The binder covers a largely helical face of a Bacteroidota response regulator, along with neighbouring loops and a little of one strand. It is a helical minibinder of 90 residues. All structures and binding outcomes here are computed, and none has been measured.

Target: MKTHEILLIDDDPMTNFINNTVIKSEFPNYSPVIFENGPDALAYIRENPKSFYLIFLDINMPVMDGWEFLETLSKDTSQYNLVIHILSSSLDSLDKRKADKSNLVTSFLTKPLKKDVLKELKLGL

Starting binder: MSEEDKNNLRLVLKSKDSKLVKDIKITLLLLAVKYKEEHKKEPSIERSKRYLKEAKKERKEAKKYEKNPKVKQVVDFYDVLIEIIEDDIN

Predicted starting complex, target first:
Amino acid sequence: MKTHEILLIDDDPMTNFINNTVIKSEFPNYSPVIFENGPDALAYIRENPKSFYLIFLDINMPVMDGWEFLETLSKDTSQYNLVIHILSSSLDSLDKRKADKSNLVTSFLTKPLKKDVLKELKLGL
Amino acid sequence: MSEEDKNNLRLVLKSKDSKLVKDIKITLLLLAVKYKEEHKKEPSIERSKRYLKEAKKERKEAKKYEKNPKVKQVVDFYDVLIEIIEDDIN
């Protein structure tokens, strides 16, 4: 197992609460770090660039949406150790196409995060 | 109640959601927190069954307003909580 930290990046506190609850139920040795916005999560990753991160990333956030978050990471010169799963309220074909084109995105999932989905993902946990 | 749970409650209360949406979100949050804390302290199939009945009841009440997308979100979250409780029973 190589993941050091699980990050939940979503501006909706109910989504963060439920996803945190599901993750702790399935992986009780992990305490996810919750970020309500992209800039705070970016600062955290940049401060600890060698850590291995499993990230659940919302697309629709104010100020910096999930696509802008990914673009900003892709422009950094540091080599990060990231596994990123996008969480969306729906399986929009345009959003799925954008996710498929991103080098940083491992999968495109719907909200809410569910235990059976967590079990099937290759999380390295 | 953990500091994380207190922070989530505060964020829901100060959000720009309507009173109805806030009340529905807070009901779910408090039910989930209370179940988590009591189950961790003393696991009990009978307690889990009581919480399952309560969660299903509250889901049904929330579902009356699910034309509002923010309420539909909470209904979906009740499904997750119910699954967690059902797993604890089985």
């Amino acid at each position: 197992m190589k993941t050091h930290e699980i990050l939940l990046i979503d501006d909706d506190p109910m989504t963060n609460f439920i996803n945190n609850t599901v993750i702790k139920s399935e992986f009780p040795n992990y305490s996810p770090v919750i970020f309500e916005n992209g800039p705070d999560a970016l600062a955290y990753i940049r401060e600890n660039p060698k850590s291995f991160y499993l990230i659940f990333l919302d697309i629709n956030m104010p100020v910096m949406d999930g696509w802008e978050f990914l673009e900003t990471l892709s422009k950094d010169t540091s080599q990060y150790n990231l596994v990123i799963h996008i969480l969306s309220s729906s399986l929009d074909s345009l959003d799925k196409r954008k996710a498929d084109k991103s080098n940083l995105v491992t999968s495109f999932l719907t909200k809410p995060l569910k235990k059976d989905v967590l079990k099937e993902l290759k999380l390295g946990l | 109640m953990s500091e994380e749970d207190k922070n989530n409650l505060r964020l829901v209360l100060k959000s720009k959601d309507s009173k109805l949406v806030k009340d529905i979100k807070i009901t779910l949050l408090l039910l989930a927190v209370k179940y988590k804390e009591e189950h961790k302290k003393e696991p009990s199939i009978e307690r889990s069954k009581r919480y399952l009945k309560e969660a299903k009841k509250e889901r049904k009440e929330a579902k009356k307003y699910e034309k509002n997308p923010k309420v539909k979100q909470v209904v979906d979250f009740y499904d997750v909580l119910i699954e967690i409780i059902e797993d604890d029973i089985n």

Each trial applies one or more swaps to the template, meaning the best binder so far.

What does D5N do in the binder's first helix?

Result: Predicted affinity is essentially unchanged, and the template stays. Aspartate and asparagine both only graze target F17, so the charge at this peripheral position seems to matter little.

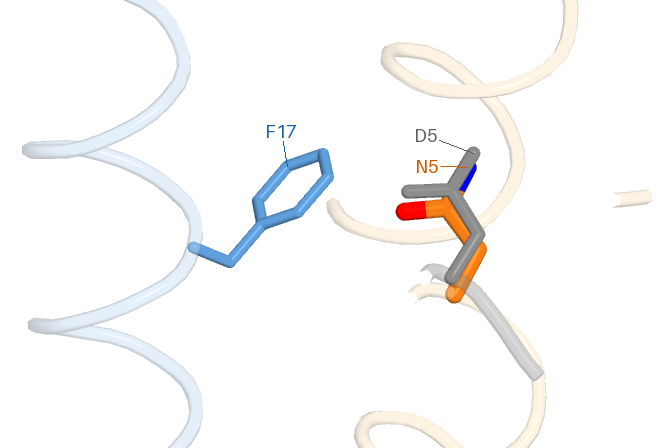
D5N beside target F17, with the old side chain gray, the new one orange and target residues blue. Each close-up shows one of several predicted models, with close polar atoms joined by dashes; the text follows the consensus of the predictions, so the two can differ.

How does F77Y fare in the fourth helix?

Result: It comes out ahead in the prediction and becomes the template. Tyrosine keeps phenylalanine's contacts with target M14, T15, I18 and P112 and adds a hydrogen bond to T15. That bond plausibly explains the gain, although binder Q73 loses its own bonds to target D12 and T15.

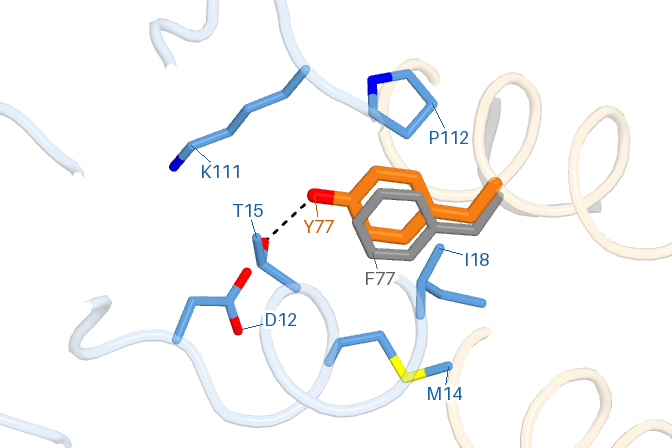
F77Y among target D12, M14, T15, I18 and P112.

What follows from E4L/Q73H, in the first and fourth helices?

Result: Predicted affinity is far lower, and both swaps are dropped. Binder E4 forms a hydrogen bond with target N20 and a salt bridge with K24; leucine can make neither and rests against target I34. Binder Q73 brushes target D12 and T15, while histidine finds no lasting contact. The lost polar links are a likely cause, but the swaps are not tested separately.

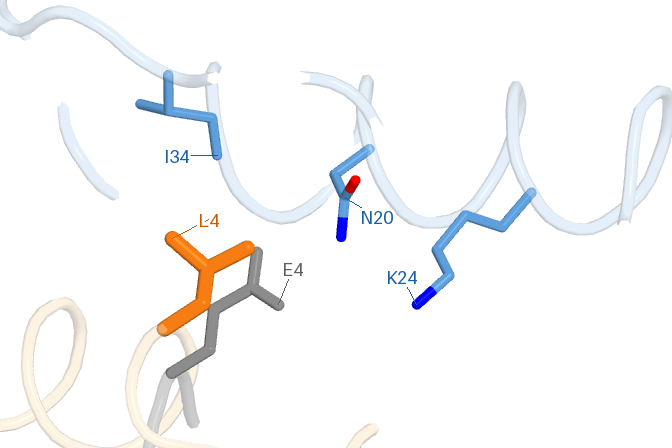
E4L near target N20, K24 and I34.

Does E54I, in the third helix, make a difference?

Result: It is predicted to strengthen binding and joins the template. Neither side chain makes steady contact with the target, though binder L11 now meets target E36. Any effect is presumably indirect, and the contacts do not explain it.

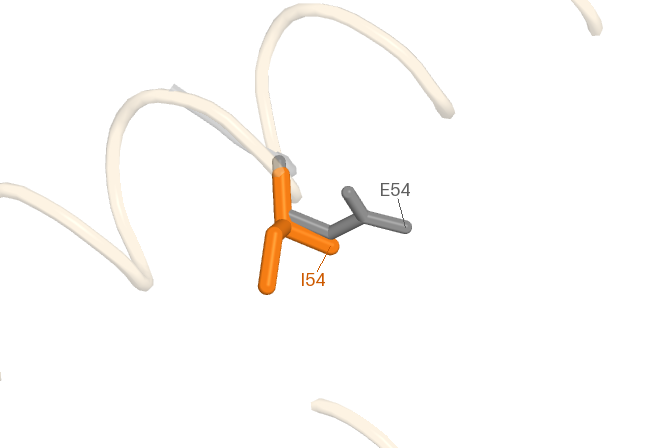
E54I, with no target residue close enough to be drawn.

What happens with L28F in the second helix?

Result: The swap is expected to reduce affinity sharply, so leucine stays. Leucine lies against target M14 and I18, whereas phenylalanine meets M14 and F17. Binder E4 also loses its links to target N20 and K24. The larger, rigid ring may shift how the binder sits.

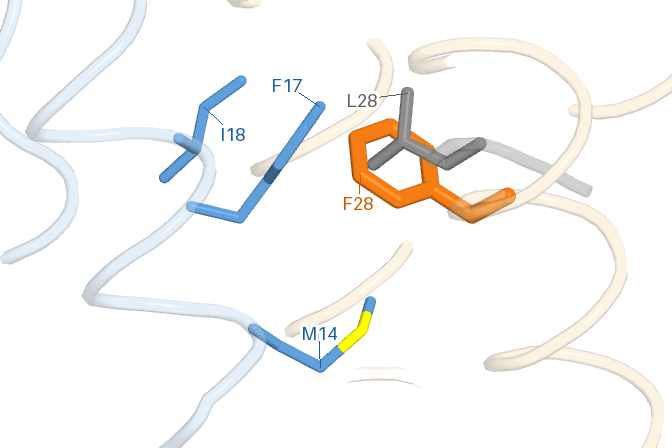
L28F beside target M14, F17 and I18.

How does K25R, also in the second helix, compare?

Result: It falls far behind in the prediction and is discarded. Both side chains form a salt bridge with target D12 and touch M14. Elsewhere, binder N8 loses target F17 and binder V12 loses target P13, while other contacts appear. Arginine's broader tip may fit less well, but the contacts give no clear reason for so large a drop.

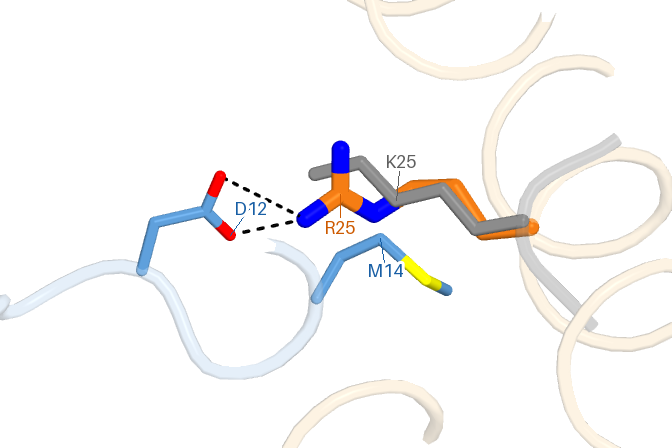
K25R next to target D12 and M14.

What is the effect of D87N, near the end of the fourth helix?

Result: Predicted affinity is lower, and the template keeps D87. Aspartate forms a salt bridge with target K115, which neutral asparagine only skims. Since the side chains are similar in size, the missing charge is the likely cause.

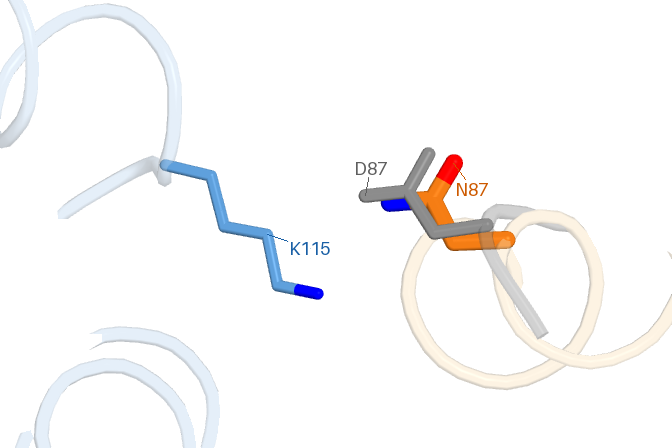
D87N facing target K115.

How does the binder respond to I84S in the same helix?

Result: The swap is predicted to weaken binding greatly and is set aside. Isoleucine rests against target T21 and S25, but with serine the binder cannot be placed reliably. A small polar group probably fails to replace the nonpolar bulk, and it may also unsettle the helix.

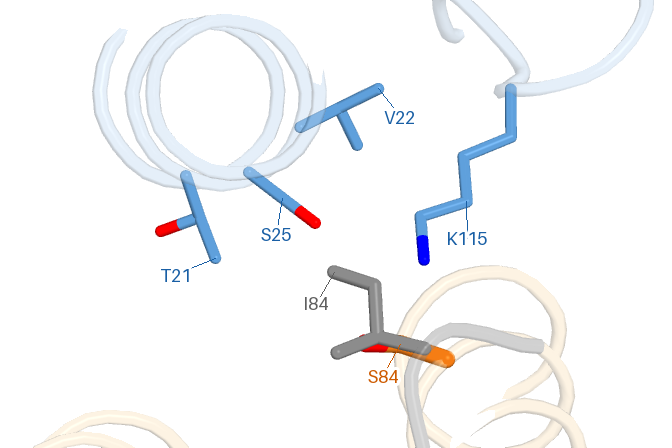
I84S near target T21, V22, S25 and K115.

What about K25I/L29W, both in the second helix?

Result: This pair comes out far behind in the prediction, leaving the template as it is. Binder K25 pairs with target D12 and touches M14, while binder L29 sits against target M14 and F17. The variant has no trustworthy bound structure. Isoleucine cannot form the salt bridge and tryptophan may crowd the site, so either could be responsible.

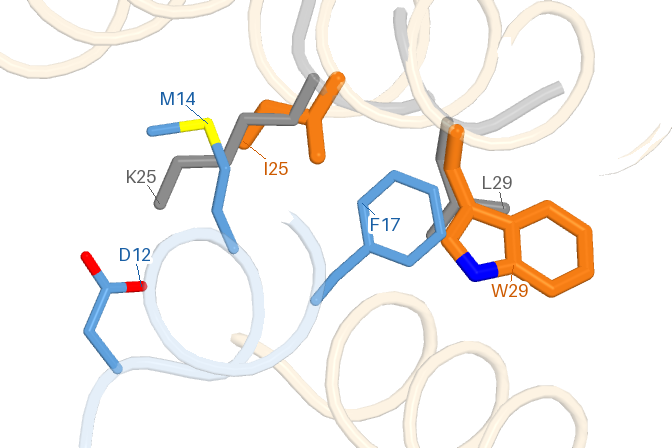
K25I/L29W around target D12, M14 and F17.

What does Y77F do on the present template?

Result: Predicted affinity is much lower, so tyrosine remains. Phenylalanine still touches target M14, T15, I18 and P112 but cannot hydrogen-bond to T15. Binder Q73 regains its bonds to target D12 and T15, while binder E4 loses its salt bridge to target K24. This reversal supports a role for a polar group at position 77.

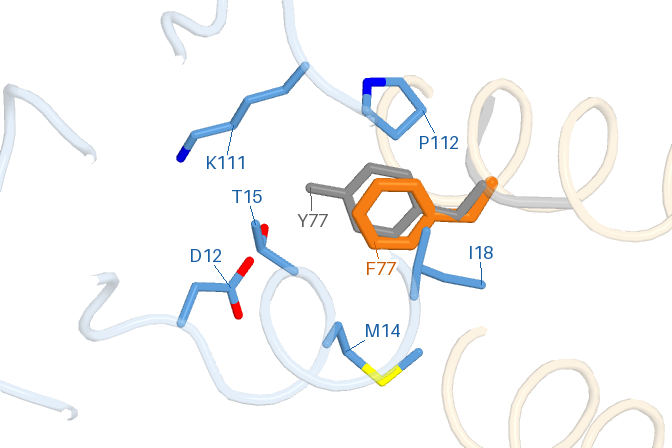
Y77F among target D12, M14, T15, I18 and P112.

Where does Y77E/E83D, in the fourth helix, leave the design?

Result: The pair is expected to enhance affinity, and both swaps enter the template. Glutamate at 77 gives up target M14 but keeps the hydrogen bond to T15 and the contacts with I18 and P112. Binder Q73 again bonds to target D12 and T15, and binder D76 meets target P112. Binder E83 touches target K115 but lies near the like-charged D116, whereas the shorter aspartate has no steady contact. Added hydrogen bonding or eased repulsion could each help, so neither swap can take the credit alone.

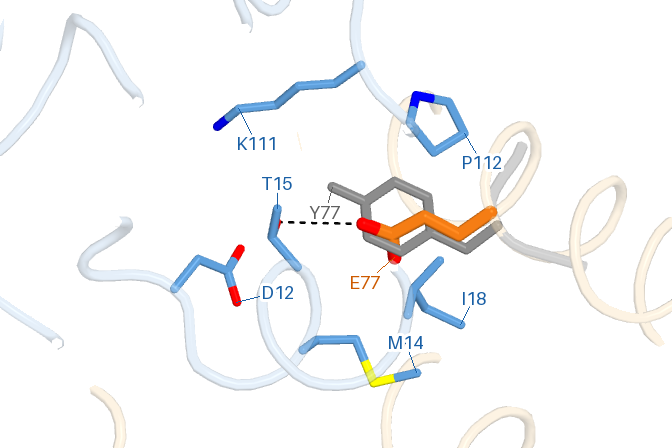
Y77E beside target D12, M14, T15, I18 and P112.

How does K25R/D76K perform, across the second and fourth helices?

Result: Predicted affinity is far lower, and neither swap is kept. The template's K25 engages target D12 and M14, and its D76 touches target P112, but the variant's placement is too uncertain to read contacts from. K25R already fares poorly alone, so this says little about the charge reversal at 76.

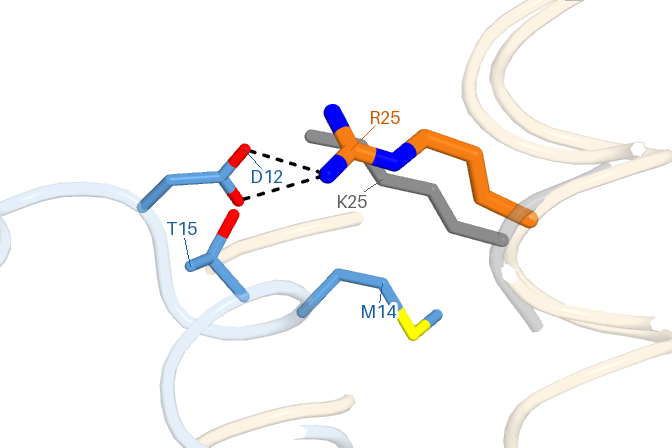
K25R near target D12, M14 and T15.

What comes of V80F, in the fourth helix?

Result: It is predicted to weaken binding substantially, and valine stays. Valine nestles among target I18, V22 and P112. With phenylalanine no dependable complex emerges, which suggests that this nonpolar spot lacks room for a ring.

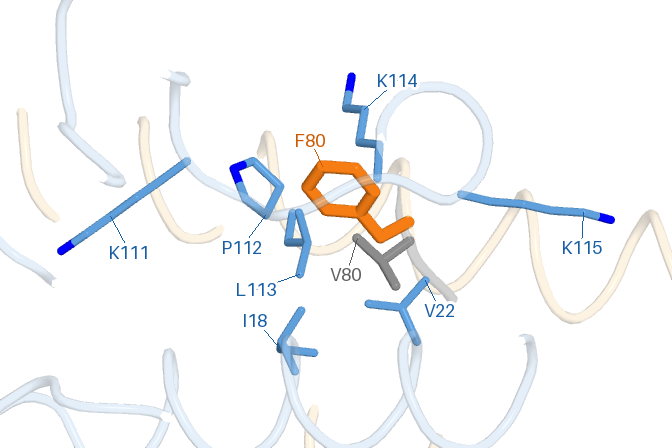
V80F laid onto the earlier design's pose, among target I18, V22, P112 and their neighbours.

Does D79G, next along that helix, change anything?

Result: The variant comes out behind in the prediction and is not adopted. Aspartate makes only glancing contact with target K114, and glycine has no steady contact. The cost may reflect a lost weak attraction or glycine's tendency to loosen helices.

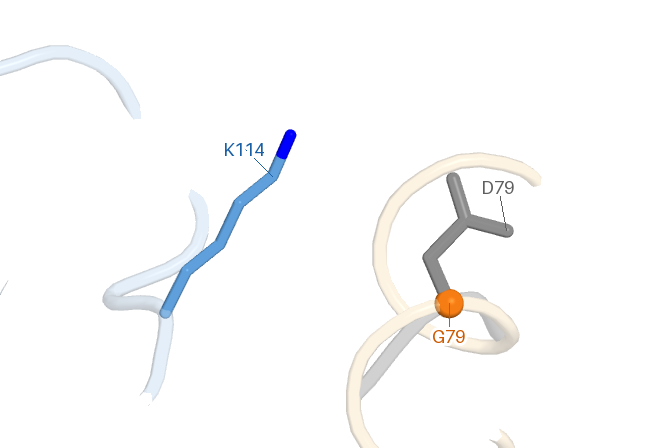
D79G near target K114.

How does N8F play out in the first helix?

Result: Predicted affinity is higher, and this becomes the template. Asparagine touches target F17, while phenylalanine spreads across N16, F17, N20 and I34. The ring probably buries more surface, outweighing the contact that binder E77 loses with target P112.

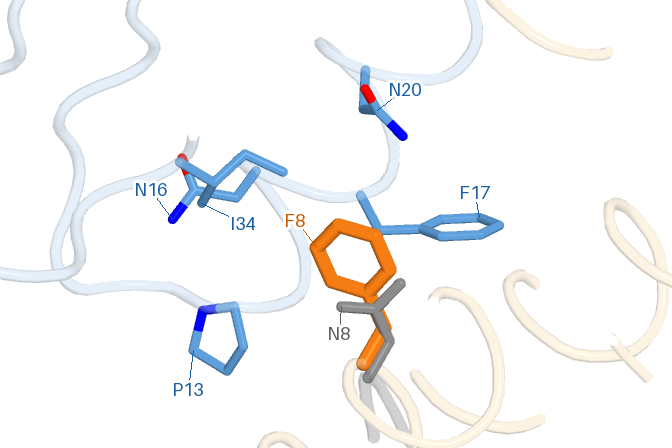
N8F beside target P13, N16, F17, N20 and I34.

What does L28R/I84R do in the second and fourth helices?

Result: The pair is expected to reduce affinity severely and is rejected. Binder L28 contacts target M14 and I18, and binder I84 contacts target S25; with the arginines, no reliable binding arrangement is found. Long, charged side chains probably suit these close contacts poorly, though their separate effects are unknown.

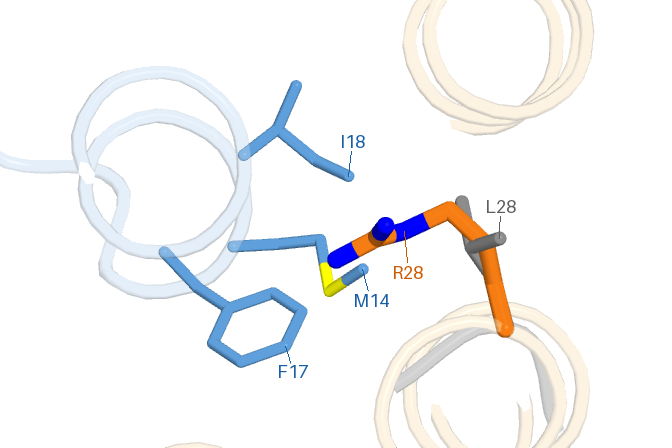
L28R laid onto the earlier design's pose, near target M14, F17 and I18.

The best design overall differs from the start by N8F/E54I/F77E/E83D. Its predicted affinity is far higher, and its interface is modelled with confidence.

Final binder: MSEEDKNFLRLVLKSKDSKLVKDIKITLLLLAVKYKEEHKKEPSIERSKRYLKIAKKERKEAKKYEKNPKVKQVVDEYDVLIDIIEDDIN

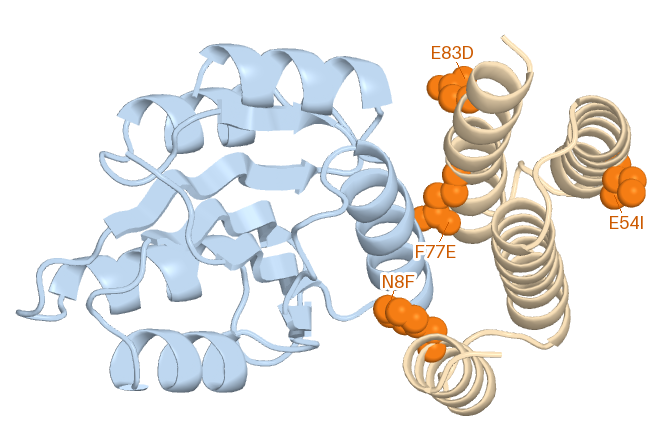
The whole final complex, with the target pale blue, the binder pale orange and side chains that differ from the start as orange spheres.

Against this target, the predictions favor a closely fitted nonpolar core. Binder L11, V12, L28, L29, A32 and V33 together cover target P13, M14, F17 and I18, while binder V80 meets target I18, V22 and P112. Aliphatic side chains are preferred at binder positions 28, 80 and 84, whereas position 8 has room for an aromatic ring beside target F17 and I34.

Around that core, the predictions favor matched polar partners: binder E4 with target N20 and K24, binder K25 with target D12, and binder D87 with target K115. Binder position 77 does best with a side chain that can hydrogen-bond to target T15, and the final design pairs E77 and D83 with further bonds from binder Q73. I54 is favored for reasons that remain unclear.

The predictions argue against phenylalanine at binder positions 28 and 80, serine at 84, glycine at 79 and neutral asparagine at 87. They also disfavor arginine at 25, even though it preserves lysine's salt bridge.